Reshaping a nanobody's contacts with an MmcQ/YjbR family protein

Target, an MmcQ/YjbR family DNA-binding protein from the Terrabacteria group: MSPSDRPSSPAVWARLRAICEALPGTTHKISHGELAWSVGEGRKARQFATTWDHHHDDRNGVLFAAPPGAQEQLVAGTPDHYFRPPYYGVRGWVGMYLDVADVDWDVVELHLGDAHQHTRG
Starting binder, a 117-residue nanobody: QVQLQESGGGLVQPGGSLRLSCAASGFTVSRAIMRWYRQAPGEEREFVAFIGSFSGRTNYADSVKGRFTISRDNGKNTLYLQMNSLKPEDTAVYFCVAQNIYGVRSWGQGTQVTVSS

Here is the predicted structure of the unmutated complex.
């Protein structure tokens, strides 16, 4: 599958930013070429999501913090939409593909809100 | 454990109003996708209304837009469906449904709404 056969990346990123940055106390920065969202500022900031933009593959998505067991269940149940990211995956984070035709943005919002709340404590 | 209990159904004349409630336990309604579905005899369950997690964004089936309003009270952990301008074709059992982060849907037992003159 070539990049020209996938949904537009600029609109996808704009929608993702709107969701994350509406969550209370969210800050963002560029980290290793990806946009990262955290709860809090400075040394106290705790990351809950980051973009996956052609990182080690030609796929686009978002990585997010998740509660224990969620990674295993989502990846096993819906492998066309979810993956275990490298490095972040050791901490139980989940990747969700955003380059598929039928992204359910209400589900994306659920995951990002849950990740934010989970990380905020 | 997740439990959903609908109430507020009944018999009403065309043009009337009802307010359905769905009391939830075992989870927080604002951290789930909450929906209302309905099912008339001999038909499949039909989507009615949606309220999203965290942001509270709403959406409705075309057949109920402008007449029905979904809402929630996070303090009471309760989902509502305000139904105005009821029509005979709104006659159905109404179910509330919660969807968690795992994609698992939990269904209530339903409450009967009957619209007839």
């Amino acid at each position: 599958m070539s990049p020209s056969d996938r949904p537009s990346s600029p609109a996808v990123w704009a929608r993702l930013r709107a969701i994350c940055e509406a969550l209370p106390g969210t800050t963002h920065k560029i980290s290793h070429g990806e946009l990262a969202w955290s709860v809090g500022e400075g040394r106290k900031a705790r990351q809950f999501a980051t973009t996956w933009d052609h990182h080690h593959d030609d796929r686009n998505g978002v990585l997010f913090a998740a509660p224990p067991g969620a990674q295993e269940q989502l990846v096993a149940g819906t492998p066309d939409h979810y993956f275990r990211p490298p490095y972040y995956g050791v901490r139980g984070w989940v990747g969700m593909y955003l380059d598929v035709a039928d992204v359910d943005w209400d589900v994306v919002e659920l995951h990002l809100g849950d990740a934010h709340q989970h990380t905020r404590g | 454990q997740v439990q959903l209990q609908e109430s507020g159904g009944g018999l009403v004349q065309p043009g009337g109003s009802l307010r359905l409630s769905c009391a939830a336990s075992g989870f927080t309604v604002s951290r789930a996708i909450m929906r209302w579905y309905r099912q008339a005899p001999g038909e499949e369950r039909e989507f009615v209304a949606f309220i999203g997690s965290f942001s509270g964004r709403t959406n409705y089936a075309d057949s109920v837009k402008g007449r029905f309003t979904i809402s929630r009270d996070n303090g009471k952990n309760t989902l509502y469906l305000q139904m105005n301008s009821l029509k005979p074709e709104d006659t159905a059992v109404y179910f509330c449904v919660a969807q968690n982060i795992y994609g698992v849907r939990s269904w209530g037992q339903g409450t009967q709404v009957t619209v007839s003159s």

Residues are numbered sequentially along each chain. No laboratory binding measurements are used here; every structure and every effect is computed.

The target site combines helical residues, A70, Q73, L74 and the stretch from D106 to H118, with nearby loop residues such as P67, P68 and G69. It mixes greasy surface (V107, L110) with acids (D106, E109, D114). In the starting model, the binder's CDR1 places R31 against Q117 and I33 against D106, V107 and L110. In CDR2, F50 meets D106, F54 meets G113 and D114, S55 hydrogen-bonds to E109, and R57 forms a salt bridge with E109 while sitting close to the like-charged R15. In CDR3, I101 touches P67, L110 and D114, and Y102 lies on A70 and Q73. This design is the first baseline.

The first candidate carries Q99Y, in CDR3. In the baseline, Q99 only grazes the target's V107 and L110. The mutation is expected to enhance affinity, and Y99 joins the baseline. The new side chain makes fuller contact with V107 and L110, and the neighboring Y102 also reaches G69. A likely reason is that an aromatic ring covers this greasy patch better than a polar amide.

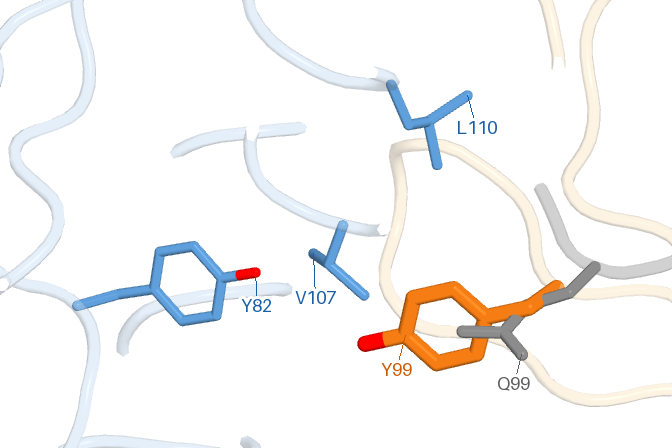
Q99Y in close-up, with the old side chain gray, the new one orange and target residues Y82, V107 and L110 blue. Here and below, any dashes link polar atoms that lie close in one sampled model; only those that persist from model to model count as bonds in the text.

The same position is then changed to a small polar residue, Y99T. The tyrosine it replaces rests on V107 and L110. This candidate is expected to be a weaker binder, so Y99 stays. T99 keeps only a slight touch on L110, and R35 loses its salt bridge with D106, although Y102 gains a hydrogen bond to the backbone of P68. The smaller side chain probably leaves the patch poorly covered.

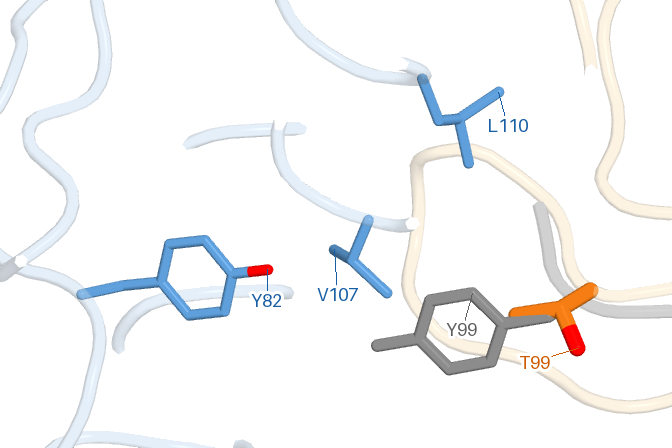
Y99T in close-up, with target residues Y82, V107 and L110.

I101V trims one carbon from a CDR3 side chain that touches P67, L110 and D114. The change is computed to be favorable, and V101 enters the baseline. Valine keeps all three contacts. Around it, S53 now meets L110, and Y102 adds P67 and a hydrogen bond to the backbone of P68, while R35 loses salt bridges with D104 and D106. The slimmer side chain may let its neighbors settle better, but the contacts do not settle the matter.

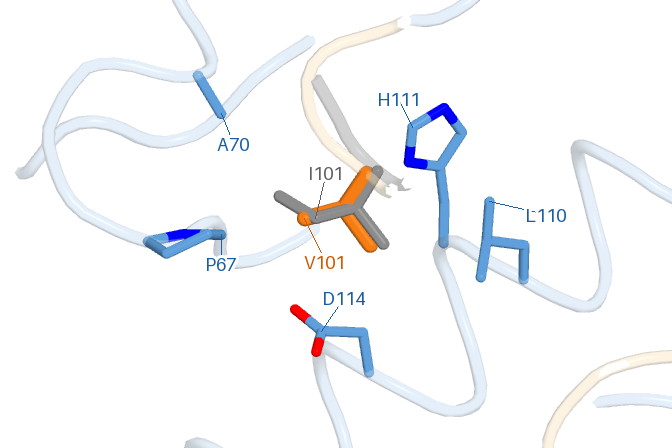
I101V in close-up, with target residues P67, A70, L110, H111 and D114.

Two mutations come together next: R31W in CDR1 and Y102L in CDR3. R31 pairs with D114 and hydrogen-bonds to Q117; Y102 covers P67, G69, A70 and Q73 and hydrogen-bonds to the backbone of P68. The pair is predicted to be strongly deleterious, and the baseline is unchanged. The model does not place either new side chain reliably, so no new contacts can be read. Losing a positive charge near an acid and an aromatic hydroxyl together could explain the drop, but the shares cannot be separated.

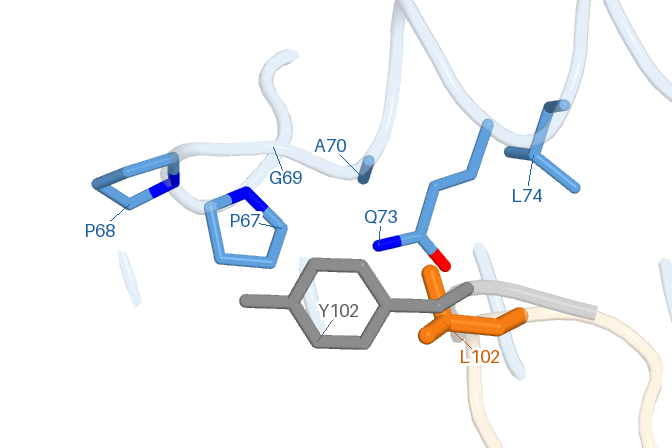
Y102L in close-up, with target residues P67, P68, G69, A70, Q73 and L74.

I33V shortens a CDR1 side chain that sits against D106, V107 and L110. It is predicted to be neutral, and I33 remains in the baseline. V33 holds the same three contacts. R35 regains salt bridges with D104 and D106, while S53 and Y99 both lose L110. Valine is probably still greasy enough for this spot.

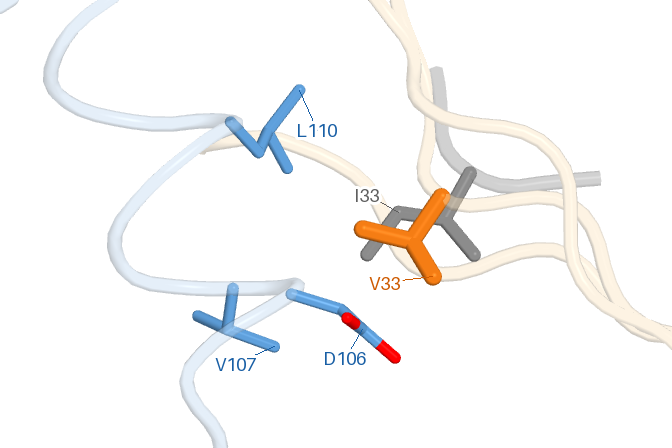
I33V in close-up, with target residues D106, V107 and L110.

Y102E puts an acid where the tyrosine spans P67, G69, A70 and Q73 and bonds to the backbone of P68. The candidate is expected to be a far weaker binder, and Y102 stays. Only the contact with A70 survives at this position; R35 gains a salt bridge with D106, and S53 lets go of L110. A charged side chain without a ring is probably a poor substitute on this largely uncharged surface.

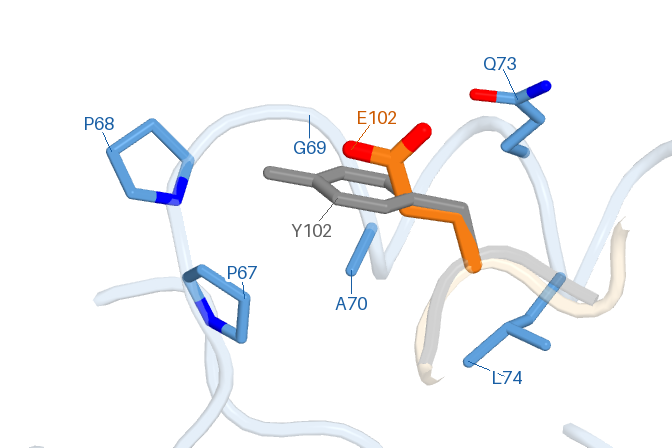
Y102E in close-up, with target residues P67, P68, G69, A70, Q73 and L74.

In CDR2, F54L replaces an aromatic side chain that meets L23 and G113 in the current model. The mutation is expected to reduce affinity and is not kept. L54 still touches L23 and now meets E109, but G113 is lost, as is the salt bridge between R31 and D114. Leucine is greasy too, so the missing ring is the likelier cause.

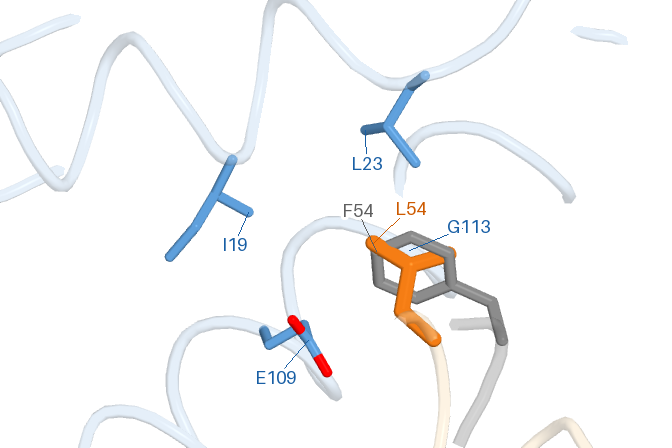
F54L in close-up, with target residues I19, L23, E109 and G113.

The next candidate enlarges two side chains: S53F in CDR2 and V104Y in CDR3. S53 touches L110, and V104 has only a marginal contact with Q73. Together they are computed to be highly unfavorable, and neither is carried forward. This happens despite added contact: F53 reaches L110, G113 and D114, Y104 lies on Q73, and R35 pairs with D104 and D106. The contacts therefore do not explain the result; crowding from the added bulk is one possibility.

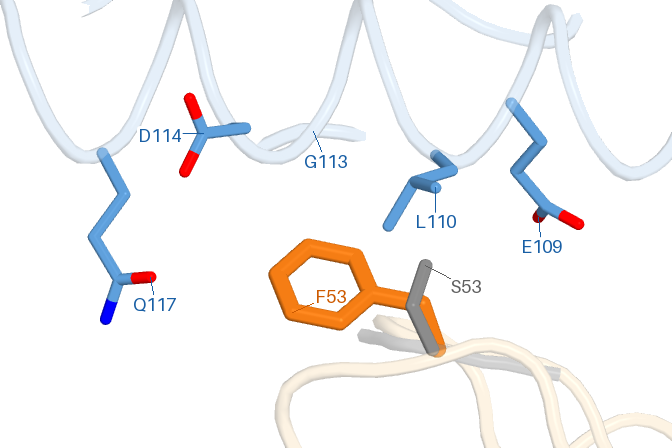
S53F in close-up, with target residues E109, L110, G113, D114 and Q117.

R57T removes a positive charge from CDR2, where R57 forms a salt bridge with D106. The candidate is predicted to be deleterious, so the arginine stays. T57 has no lasting contact with the target. Y102 also loses Q73, though F54 gains L110. The lost charge pairing is the simplest explanation.

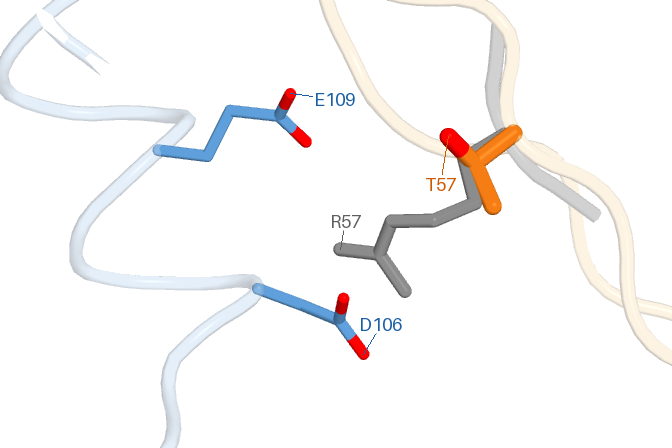
R57T in close-up, with target residues D106 and E109.

Y99L and Y102S alter both CDR3 tyrosines at once. Y99 rests on V107 and L110; Y102 covers P67, G69, A70 and Q73 and bonds to the P68 backbone. The double mutant is expected to be a much weaker binder, and both tyrosines remain. L99 only skims V107 and L110, while S102 keeps A70 and Q73, with a hydrogen bond to Q73. F54 gains Q117. Loss of aromatic surface probably matters, though the pair does not show which site costs more.

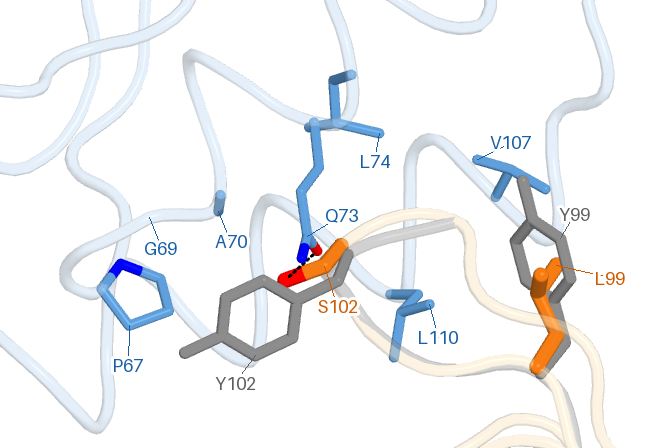
Y99L and Y102S in close-up, with target residues P67, G69, A70, Q73, L74, V107 and L110.

Y102S appears again, now beside R57H. The baseline R57 pairs with D106, and Y102 has the same broad contacts as before. This combination is expected to reduce affinity, and the baseline stands. H57 makes only a faint contact with D106, and S102 retains just A70 and Q73. A weakened charge pairing and a lost ring are both plausible contributors, and their effects remain entangled.

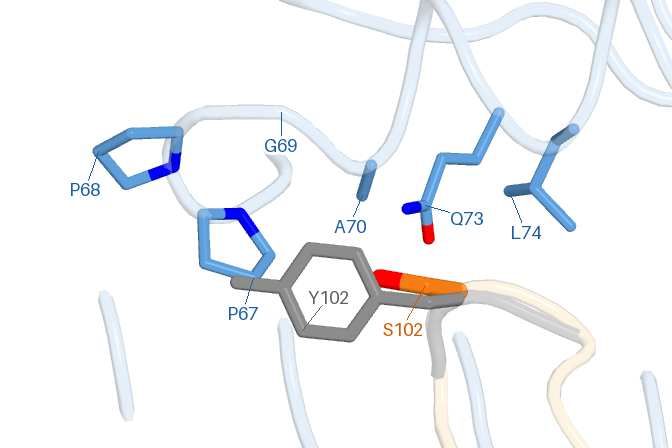
Y102S in close-up, with target residues P67, P68, G69, A70, Q73 and L74.

I33L keeps the size of the CDR1 side chain facing D106, V107 and L110 but changes its branching. The effect is predicted to be neutral, and I33 is retained. L33 keeps D106 and V107 but not L110, which F54 now touches. R35 gains a salt bridge with D104 as R31 loses its own with D114. The position seems to ask for a greasy side chain more than for a particular shape.

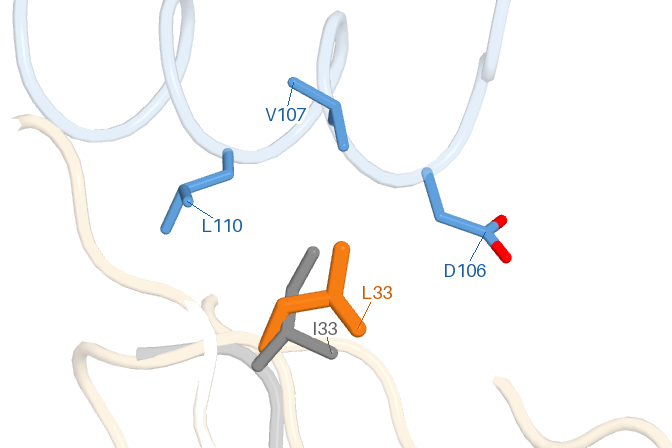
I33L in close-up, with target residues D106, V107 and L110.

Y99E and V101I come as a pair. Y99 lies on V107 and L110; V101 touches P67, L110 and D114. The candidate is computed to be unfavorable and is set aside. E99 scarcely meets V107 and L110, I101 keeps all of valine's contacts, and Y102 loses P67, G69 and its bond to the P68 backbone. V101I alone would simply undo the earlier I101V gain, so it probably accounts for part of the loss. An acid on a greasy patch near D106 is likely unhelpful too, but its share is not isolated.

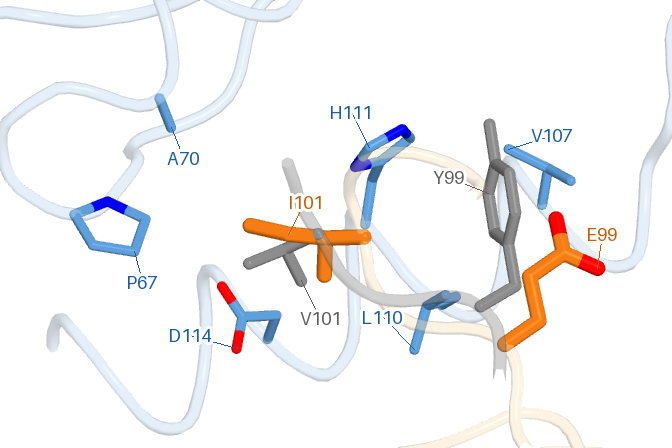
Y99E and V101I in close-up, with target residues P67, A70, V107, L110, H111 and D114.

R31I and R57L replace two arginines with greasy residues. R31 pairs with D114 and bonds to Q117, and R57 pairs with D106. Together they are predicted to be strongly deleterious, and both arginines stay. I31 only brushes L110 and L57 only brushes E109. R35 gains salt bridges with D104 and D106, yet this does not rescue the candidate. Removing two positive charges from an acidic area is the likely problem.

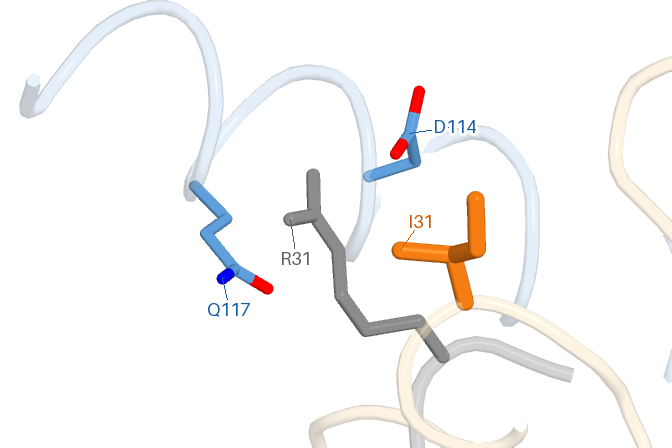
R31I in close-up, with target residues D114 and Q117.

I33V returns, this time with N100T in CDR3. I33 touches D106, V107 and L110, while N100 lightly touches L110. The pair is expected to enhance affinity, and both V33 and T100 join the baseline. Their direct contacts barely change. R35 gains salt bridges with D104 and D106, while S53 and Y99 lose L110 and V101 loses P67. Since I33V alone is predicted to be neutral, N100T probably matters, either by itself or through the pairing; the contacts do not say how.

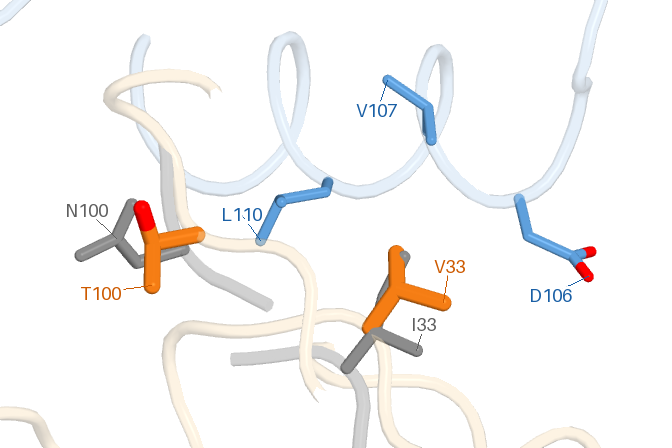
I33V and N100T in close-up, with target residues D106, V107 and L110.

R35L and F54T are tested together. R35 pairs with D104 and D106, and F54 touches L110, G113, D114 and Q117. The candidate is expected to be a far weaker binder, and neither mutation is kept. Its side chains cannot be placed reliably, so new contacts are unknown. Giving up both a charge facing acids and an aromatic ring fits the result, without dividing the blame.

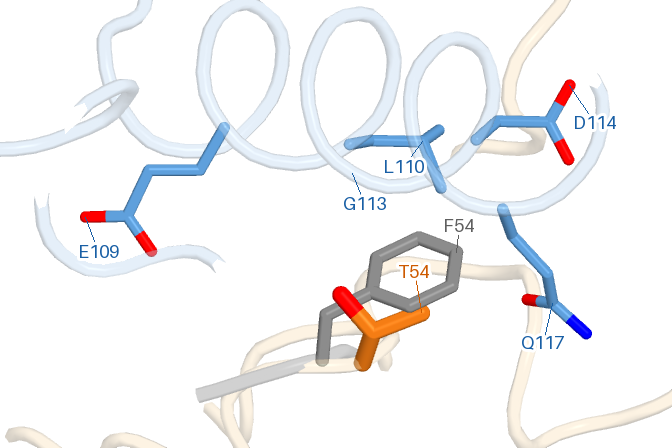
F54T laid onto the earlier design's pose, with target residues E109, L110, G113, D114 and Q117.

G103A adds a single methyl group in CDR3, where G103 sits lightly by L74. This is computed to be unfavorable, and the glycine stays. A103 touches L74 no more than before. V101 gains P67 and V104 gains T78, but V33 loses V107, R35 loses contact with D106 beyond its salt bridge, and F54 loses Q117. Alanine is less flexible than glycine, which may disturb the loop.

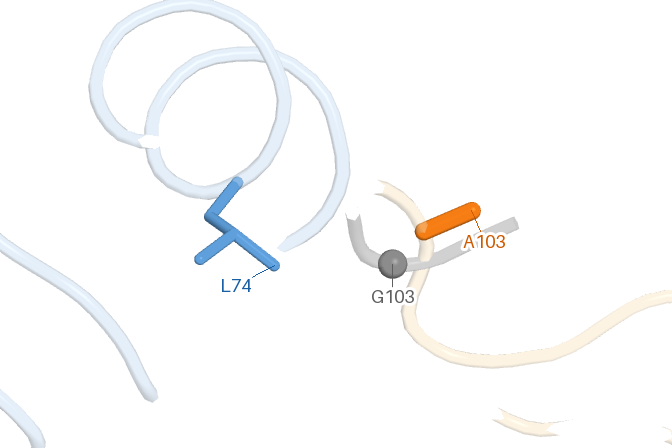
G103A in close-up, with target residue L74.

F54Y and V104L make two conservative changes. F54 touches L110, G113, D114 and Q117, and V104 only grazes Q73. The pair is predicted to be neutral, and the baseline is left as it is. Y54 keeps G113, D114 and Q117 and adds a hydrogen bond to D114, but loses L110; L104 has no lasting contact. Keeping a ring at position 54 probably helps preserve the interface.

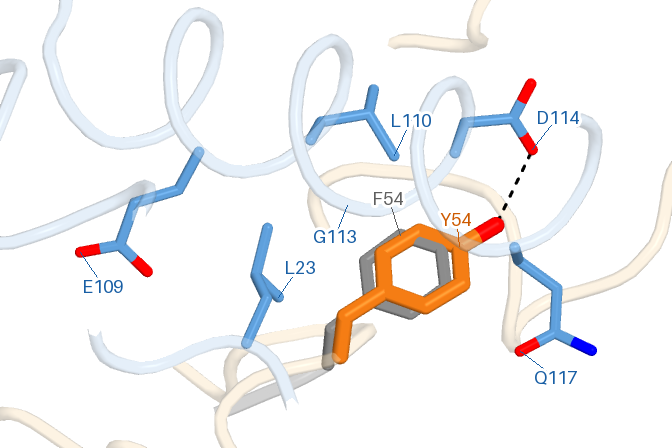
F54Y in close-up, with target residues L23, E109, L110, G113, D114 and Q117.

The best design overall is therefore the baseline carrying Q99Y, I101V, I33V and N100T, which is predicted to be a far stronger binder than the starting nanobody.

Final binder: QVQLQESGGGLVQPGGSLRLSCAASGFTVSRAVMRWYRQAPGEEREFVAFIGSFSGRTNYADSVKGRFTISRDNGKNTLYLQMNSLKPEDTAVYFCVAYTVYGVRSWGQGTQVTVSS

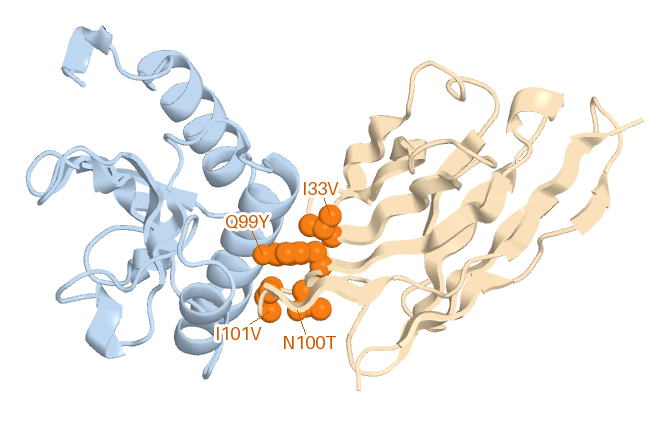
The whole final complex, with the target pale blue, the binder pale orange and the side chains that differ from the start shown as orange spheres.

What does this target want from a binder? The predictions favor aromatic residues at two CDR3 positions: Y99 beside V107, and Y102 across P67, G69, A70 and Q73. At 99, glutamine and threonine are each predicted to be weaker than tyrosine; at 102, glutamate alone is strongly unfavorable. Position 54 also favors a ring, since leucine is predicted to be worse, while tyrosine is tolerated alongside V104L.

Around the acids, the predictions favor keeping arginines. R57 has the clearest support, because R57T alone is unfavorable. R31 and R35 face D114 and the D104 and D106 pair, but they are replaced only in combinations, so their separate worth is less certain. R35's salt bridges also come and go without tracking the outcome.

Position 33 needs a modest greasy side chain, with isoleucine, valine and leucine nearly interchangeable. Valine is favored over isoleucine at 101, and glycine over alanine at 103. T100 is promising, but it is tested only with V33. The changes to avoid are acids or small polar residues in place of the CDR3 tyrosines, and loss of positive charge near the acids. Added bulk at 53 and 104 together also looks risky, even when it creates more contact.